# Designing a minibinder against a Microvirga HipA-domain protein

The target was the HipA N-terminal subdomain 1 domain-containing protein from Microvirga.

Target sequence: MTYSLTKLAIGSYDLWLDGKIIGSVVKGGSKDAPIWIAELLVNAPKQLPSPFTRAEYEFTTLGEVRKWLGLPVDSES

Starting minibinder: QSVIERFRENSPNRLLYVRLARLMRDMKEKGIKISTPDEFLEAFGGYIKEKRKEGEISDAQFRAMKEIMKEERETLSEVINELKEFFQ

Modelled complex:
Amino acid sequence: MTYSLTKLAIGSYDLWLDGKIIGSVVKGGSKDAPIWIAELLVNAPKQLPSPFTRAEYEFTTLGEVRKWLGLPVDSES
Amino acid sequence: QSVIERFRENSPNRLLYVRLARLMRDMKEKGIKISTPDEFLEAFGGYIKEKRKEGEISDAQFRAMKEIMKEERETLSEVINELKEFFQ
């Protein structure tokens, strides 16, 4: 099982698992207290793929999301 | 703080934002021209109806999105214009 994130738009990414979009990662919160939300689509697999144990998680940085998913922390370009 | 950043501060708005961006990307990939925010939102209304029918969004999410489209029309027009610039 291999996750990937591809930029969708400003502050948002498609979340892929094995070549299929299963959710999103999107920036929220205020300018002074930004958050990043990893969220699965409603019709995502009924058996949640590791490390998901629920449909939504909140993180402080995108790097934390990447680390949690087993991805490179920095992919700027 | 951009209008997109302010719009995404709220949970229901973030859900809507992601769907706006996905539709706009799909339309750009198909060569479908996006003329005005109002025309885009009309297409978006149909899009989220299909996503509800497919089970990708829940009835509650659909209702929340419809409410935002009704109550925040002017803000959404600004968001759509910024997204158009991003997708170019």

All structures and changes in binding were computed, not measured.

## Step 1: glutamine 1 to methionine, arginine 19 to histidine

The binder's terminal Gln1 grazed target Lys31, and Arg19, in helix 2, grazed target Leu41. The variant ranked far below the starting design. It could not be placed reliably on the target, a result such marginal contacts did not explain.

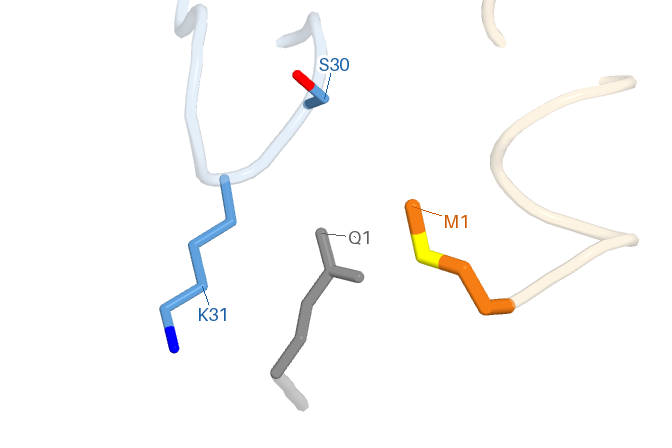
Glutamine 1 to methionine, overlaid on the earlier pose near Ser30 and Lys31, with the old side chain gray, the new orange and target residues blue. The close-ups each come from a single predicted structure, whose polar contacts are dashed; some don't hold up in repeat predictions, and the text doesn't count them.

## Step 2: leucine 15 to methionine, arginine 19 to glutamate, arginine 22 to threonine, phenylalanine 87 to glycine

In helix 2, Arg22 lay against target Leu8, formed a salt bridge with Asp14 and hydrogen-bonded to the Gly23 backbone. Leu15 and Arg19 brushed target Glu39 and Leu41, while Phe87, in helix 4, covered Ala9.

These substitutions were predicted to impair binding severely, and no dependable pose emerged. Threonine lacks arginine's reach and charge, one plausible cause among several.

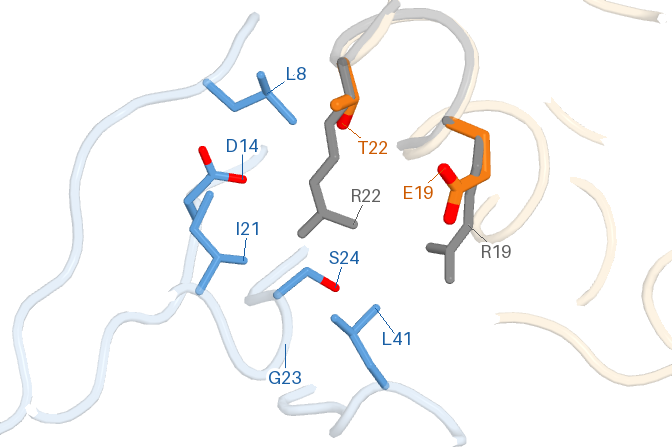
Arginine 22 to threonine and arginine 19 to glutamate, overlaid on the earlier pose near target Asp14, Gly23 and Leu41.

## Step 3: glutamate 9 to threonine, valine 18 to leucine

Glu9, in helix 1, rested on the target's Gly29–Ser30 loop, and Val18, in helix 2, on Val26. The pair ranked much lower, with an uncertain pose. Threonine may have fallen short of the loop, or leucine fitted poorly against the strand.

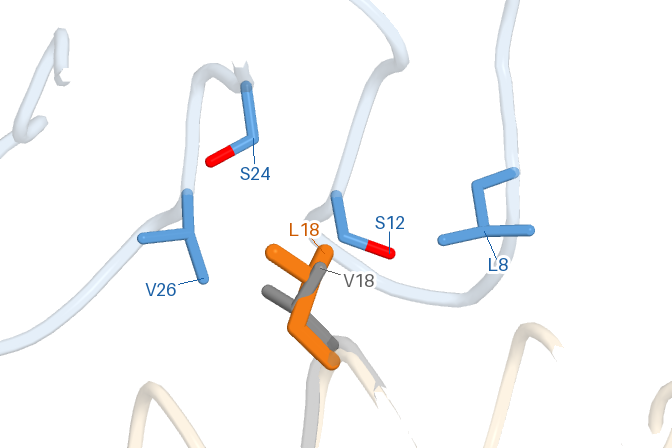
Valine 18 to leucine beside target Ser24 and Val26.

## Step 4: glutamine 1 to tryptophan, tyrosine 17 to methionine

Gln1 skimmed target Lys31, and Tyr17, in helix 2, hydrogen-bonded to the backbone of target Ile10. Predicted binding was greatly impaired. No trustworthy complex emerged, perhaps because methionine has no hydroxyl to make that bond.

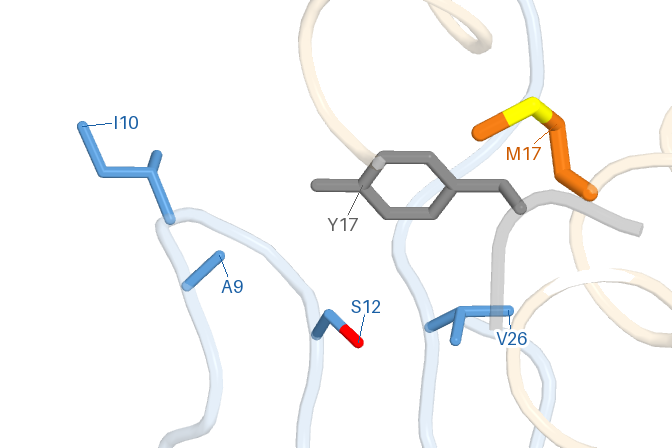
Tyrosine 17 to methionine near target Ala9 and Ile10.

## Step 5: valine 18 to phenylalanine, isoleucine 57 to tryptophan, phenylalanine 86 to glutamate, phenylalanine 87 to methionine

Val18 met target Val26, and the loop residue Ile57 brushed Val42. In helix 4, Phe86 spanned target Lys7, Ala9 and Ile10, and Phe87 shared Ala9.

The design ranked far lower and could not be positioned convincingly. Crowding at position 18 and a carboxylate on a largely nonpolar patch were both possible causes.

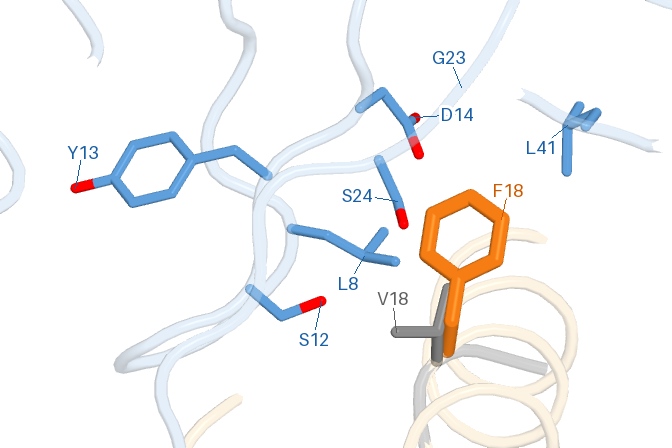
Valine 18 to phenylalanine near target Leu8, Ser12 and Ser24.

## Step 6: arginine 19 to tryptophan, threonine 36 to serine

Arg19 only just reached target Leu41, and Thr36 occupied a loop without steady target contact. This variant ranked higher and became the incumbent.

Trp19 settled against Leu41, while Ser36 still made no lasting contact. Binder Ser58 gained target Val42, as binder Glu56 lost its packing on Leu41 and its backbone hydrogen bond to Val42. A broad indole suits a leucine, making tryptophan the likelier contributor, though it was not tested alone.

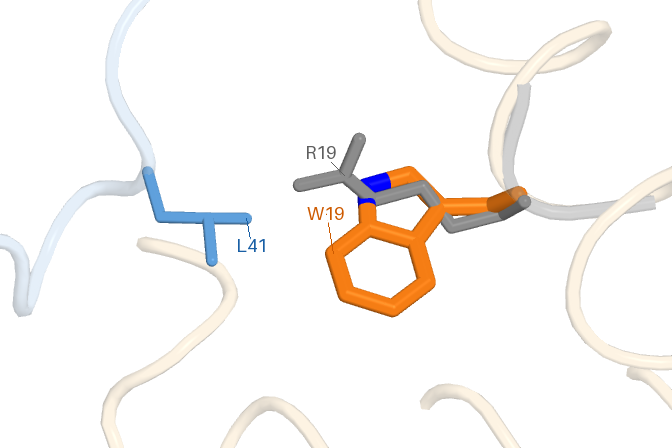
Arginine 19 to tryptophan beside target Leu41.

## Step 7: valine 18 to leucine, glutamate 56 to lysine

Val18 now contacted target Ser24 and Val26, while the binder's loop residue Glu56 skirted target Leu41, Val42 and Asn43. Together the substitutions were predicted to impair binding sharply.

Both new residues kept the same neighbors, but binder Ser58 lost Val42. That small change did not account for so large a drop.

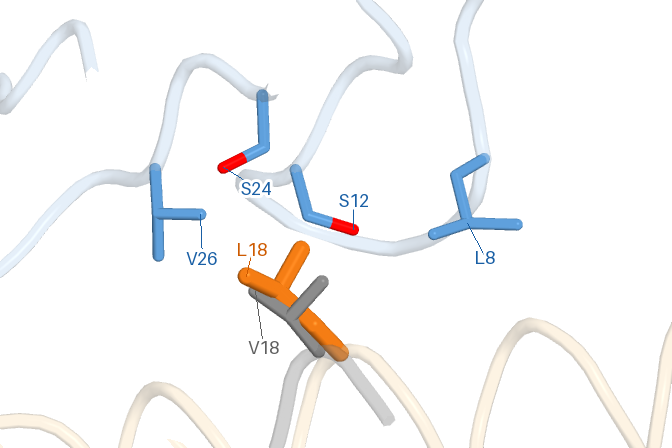
Valine 18 to leucine with target Ser24 and Val26.

## Step 8: glutamate 9 to asparagine, glycine 55 to leucine

Glu9 leaned on target Gly29 and Ser30, and the loop residue Gly55 lightly met Val42 and Asn43. The result ranked well below the incumbent.

Asn9 hydrogen-bonded to the Gly29 backbone, and Leu55 only grazed Val42. Binder Arg8 gained packing on target Gly11, and Arg14 a salt bridge with target Glu56. However, Val18, Trp19 and Ser58 lost their hydrophobic partners, which probably outweighed those gains.

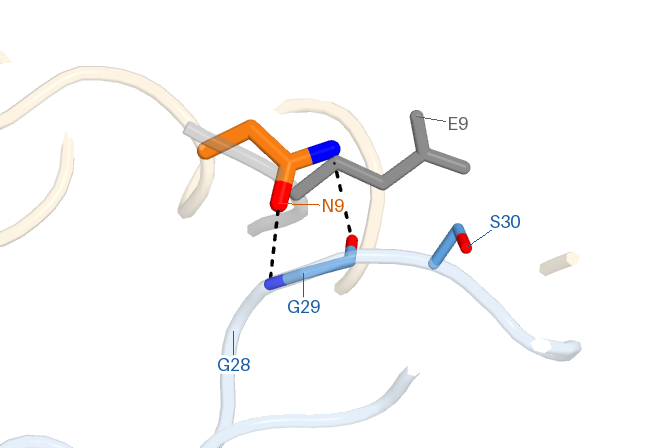
Glutamate 9 to asparagine beside target Gly29 and Ser30.

## Step 9: arginine 22 to lysine, glutamate 56 to lysine, leucine 83 to methionine, phenylalanine 87 to methionine

Arg22 held target Leu8, Asp14 and Gly23, and binder Glu56 skirted the Leu41–Asn43 loop. In helix 4, Leu83 brushed target Ala9 and Phe87 rested on it. This combination ranked far lower.

The binder adopted another pose: Lys22 paired with target Glu56 and Glu58, Lys56 reached Gly29, Ile35 and Glu58, and both methionines met Val42. Lysine's charge alone may not have replaced arginine's hydrogen-bonding geometry at the original site.

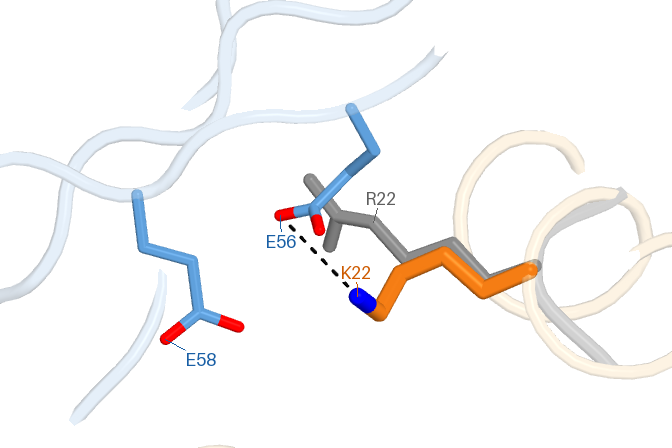
Arginine 22 to lysine near target Glu56 and Glu58, with the old binder overlaid on the new pose.

## Step 10: arginine 22 to tryptophan, glutamate 56 to serine

Arg22 bridged to target Asp14 between Leu8 and Gly23, whereas binder Glu56 made only glancing contact around Val42. A large impairment of binding was predicted, and the pose was unresolved. Tryptophan cannot supply a salt bridge, again suggesting that Arg22 mattered.

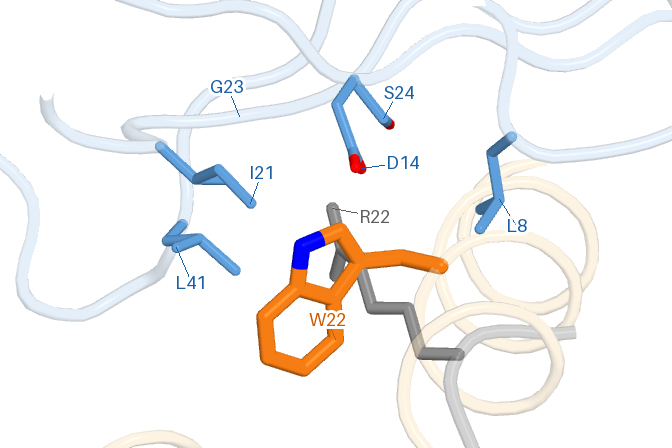
Arginine 22 to tryptophan, overlaid on the earlier pose near target Leu8, Asp14 and Gly23.

## Step 11: arginine 8 to glutamate, isoleucine 57 to phenylalanine

Arg8, in helix 1, lay along target Lys27 and hydrogen-bonded to the Ile10 and Lys27 backbones. Ile57 brushed target Val42. The variant ranked much lower, without a credible pose. Glutamate cannot donate hydrogen bonds to backbone carbonyls as arginine does, which probably contributed.

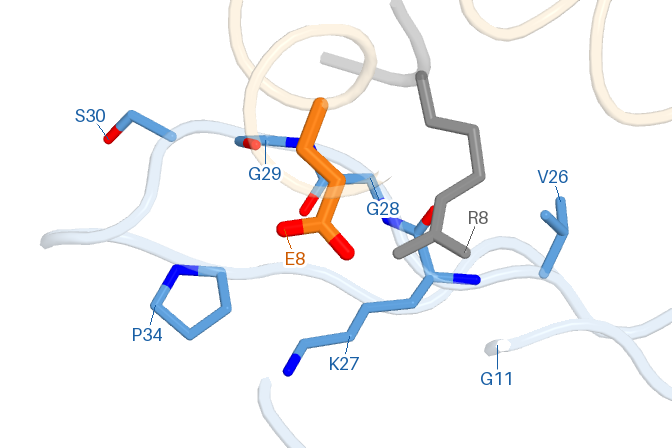
Arginine 8 to glutamate, overlaid on the earlier pose near target Gly11 and Lys27.

## Step 12: glutamine 1 to glycine, arginine 8 to alanine

Gln1 now rested on target Lys31, while Arg8 tied together the Ile10 and Lys27 backbones. Shortening both was predicted to impair binding markedly.

Gly1 grazed Ile10, and Ala8 scarcely reached Val26–Gly28. Binder Ile4 gained Ile10 and Glu5 bridged to Lys27, but Glu9, Val18 and Trp19 lost packing. Without its arginine, the binder apparently shifted.

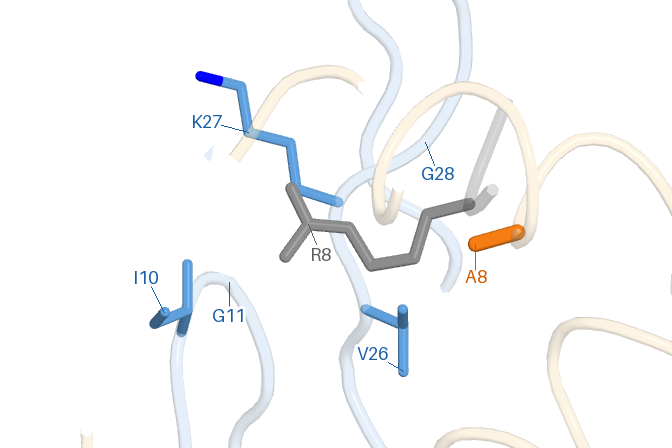
Arginine 8 to alanine near target Ile10, Gly11 and Lys27.

## Step 13: serine 11 to lysine, leucine 15 to aspartate

Neither helix 2 residue touched the incumbent's target steadily. The pair was predicted to improve binding and was carried forward.

Lys11 formed a salt bridge with target Glu39, although Asp15 brought a like charge near that glutamate and binder Glu9 lost Gly29. The bridge plausibly outweighed the repulsion, but the substitutions were not separated.

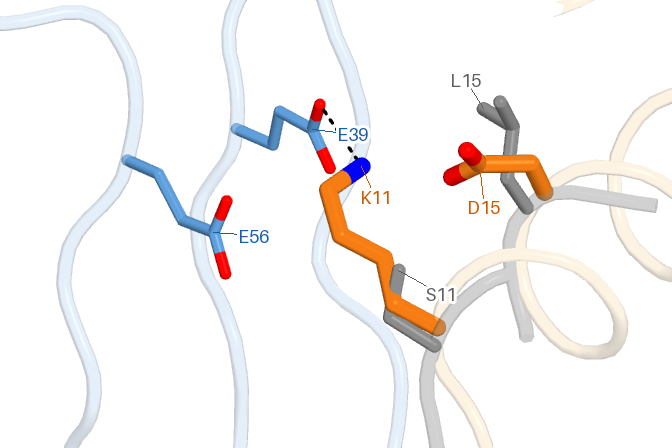
Serine 11 to lysine and leucine 15 to aspartate near target Glu39 and Glu56.

## Step 14: arginine 8 to glutamate, glutamate 9 to aspartate, arginine 22 to lysine, phenylalanine 87 to leucine

Arg8 bonded to the target backbone at Ile10, Gly11 and Lys27, and Arg22 engaged Leu8, Asp14 and Gly23. Glu9 skimmed target Gly29 and Ser30, and Phe87 covered Ala9.

The design ranked far lower, its placement left in doubt. Losing both arginines seemed the likeliest cause.

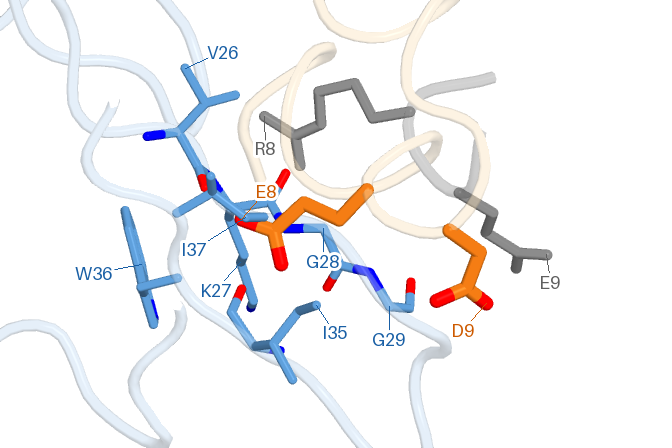
Arginine 8 to glutamate and glutamate 9 to aspartate, overlaid on the earlier pose near target Lys27 and Gly29.

## Step 15: glutamate 67 to lysine, phenylalanine 86 to tyrosine

In helix 4, Glu67 had no steady target partner, while Phe86 covered target Lys7, Ala9 and Ile10. The ranking was essentially unchanged, so the incumbent stayed.

Lys67 found no partner either. Tyr86 lost Lys7 but kept Ala9 and Ile10, suggesting that either ring served.

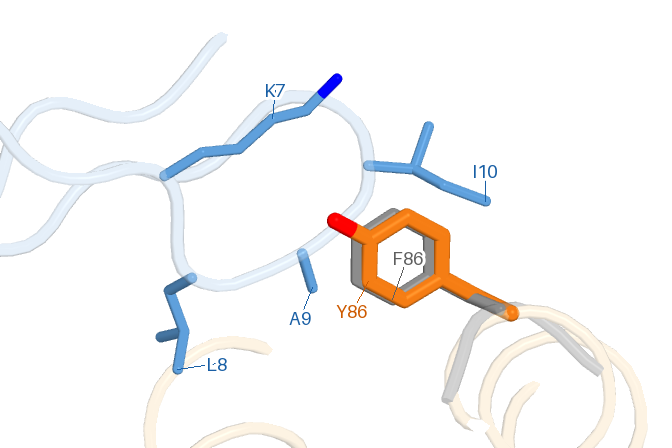
Phenylalanine 86 to tyrosine beside target Lys7, Ala9 and Ile10.

## Step 16: lysine 11 to tyrosine, glutamate 56 to tyrosine

Lys11 paired with target Glu39, and binder Glu56 skirted the Leu41–Asn43 loop. The two tyrosines were predicted to impair binding substantially.

Tyr56 lay against Leu41 and Asn43, but Tyr11 made no steady contact and Arg8 lost its bond to Gly11. Removing the lysine may have left Asp15's repulsion of Glu39 uncompensated.

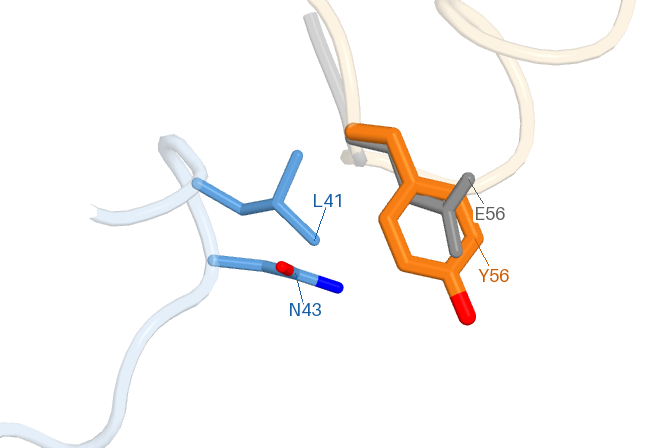
Glutamate 56 to tyrosine beside target Leu41 and Asn43.

## Step 17: asparagine 10 to threonine, leucine 16 to alanine, leucine 23 to phenylalanine, phenylalanine 86 to tyrosine

Asn10, in a loop, and Leu16 and Leu23, in helix 2, lacked steady target contacts. Phe86 covered target Lys7, Ala9 and Ile10. This variant ranked higher, and all four substitutions were kept.

Only Tyr86 touched the target steadily, at Ala9 and Ile10, as in step 15. The contacts did not explain the gain, which may have arisen within the binder's own fold.

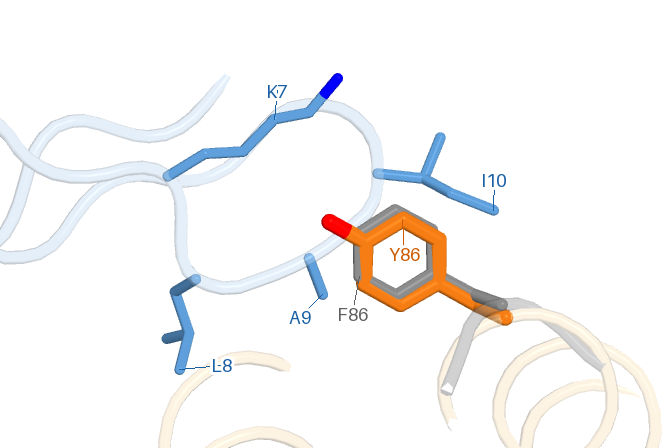
Phenylalanine 86 to tyrosine with target Lys7, Ala9 and Ile10.

## What the target wants

The best design combined steps 6, 13 and 17, ranked far above the start and had a confidently predicted interface.

Final minibinder: QSVIERFRETKPNRDAYVWLARFMRDMKEKGIKISSPDEFLEAFGGYIKEKRKEGEISDAQFRAMKEIMKEERETLSEVINELKEYFQ

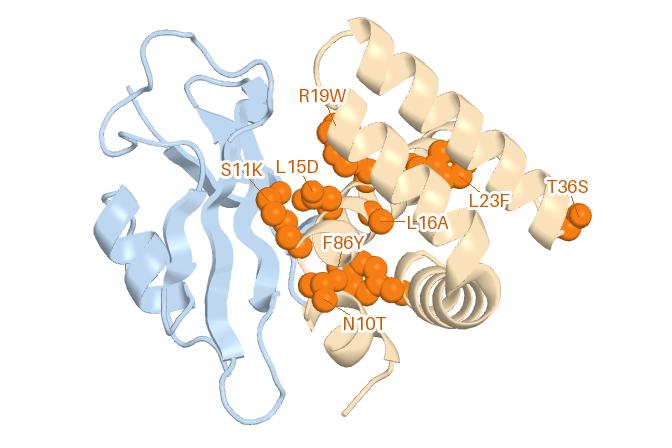
The final complex, with the target pale blue, the binder pale orange and side chains differing from the start as orange spheres.

The predictions favored binder arginines at position 8, for the target backbone at Ile10, Gly11 and Lys27, and at 22, for Asp14 and Gly23. Tyr17's hydrogen bond to target Ile10, Arg25's bridge to Asp14 and Lys11's bridge to Glu39 accompanied them.

For packing, they favored a compact valine at binder position 18 against target Val26, tryptophan at 19 against Leu41, and aromatic rings at 86 and 87 over Ala9, with Ala21 beside Leu8.

Since substitutions always came in groups, individual preferences remained inferences. The predictions argued against replacing Arg8 or Arg22, enlarging Val18, removing Lys11's charge beside Asp15, or trading hydrophobic packing for new polar contacts.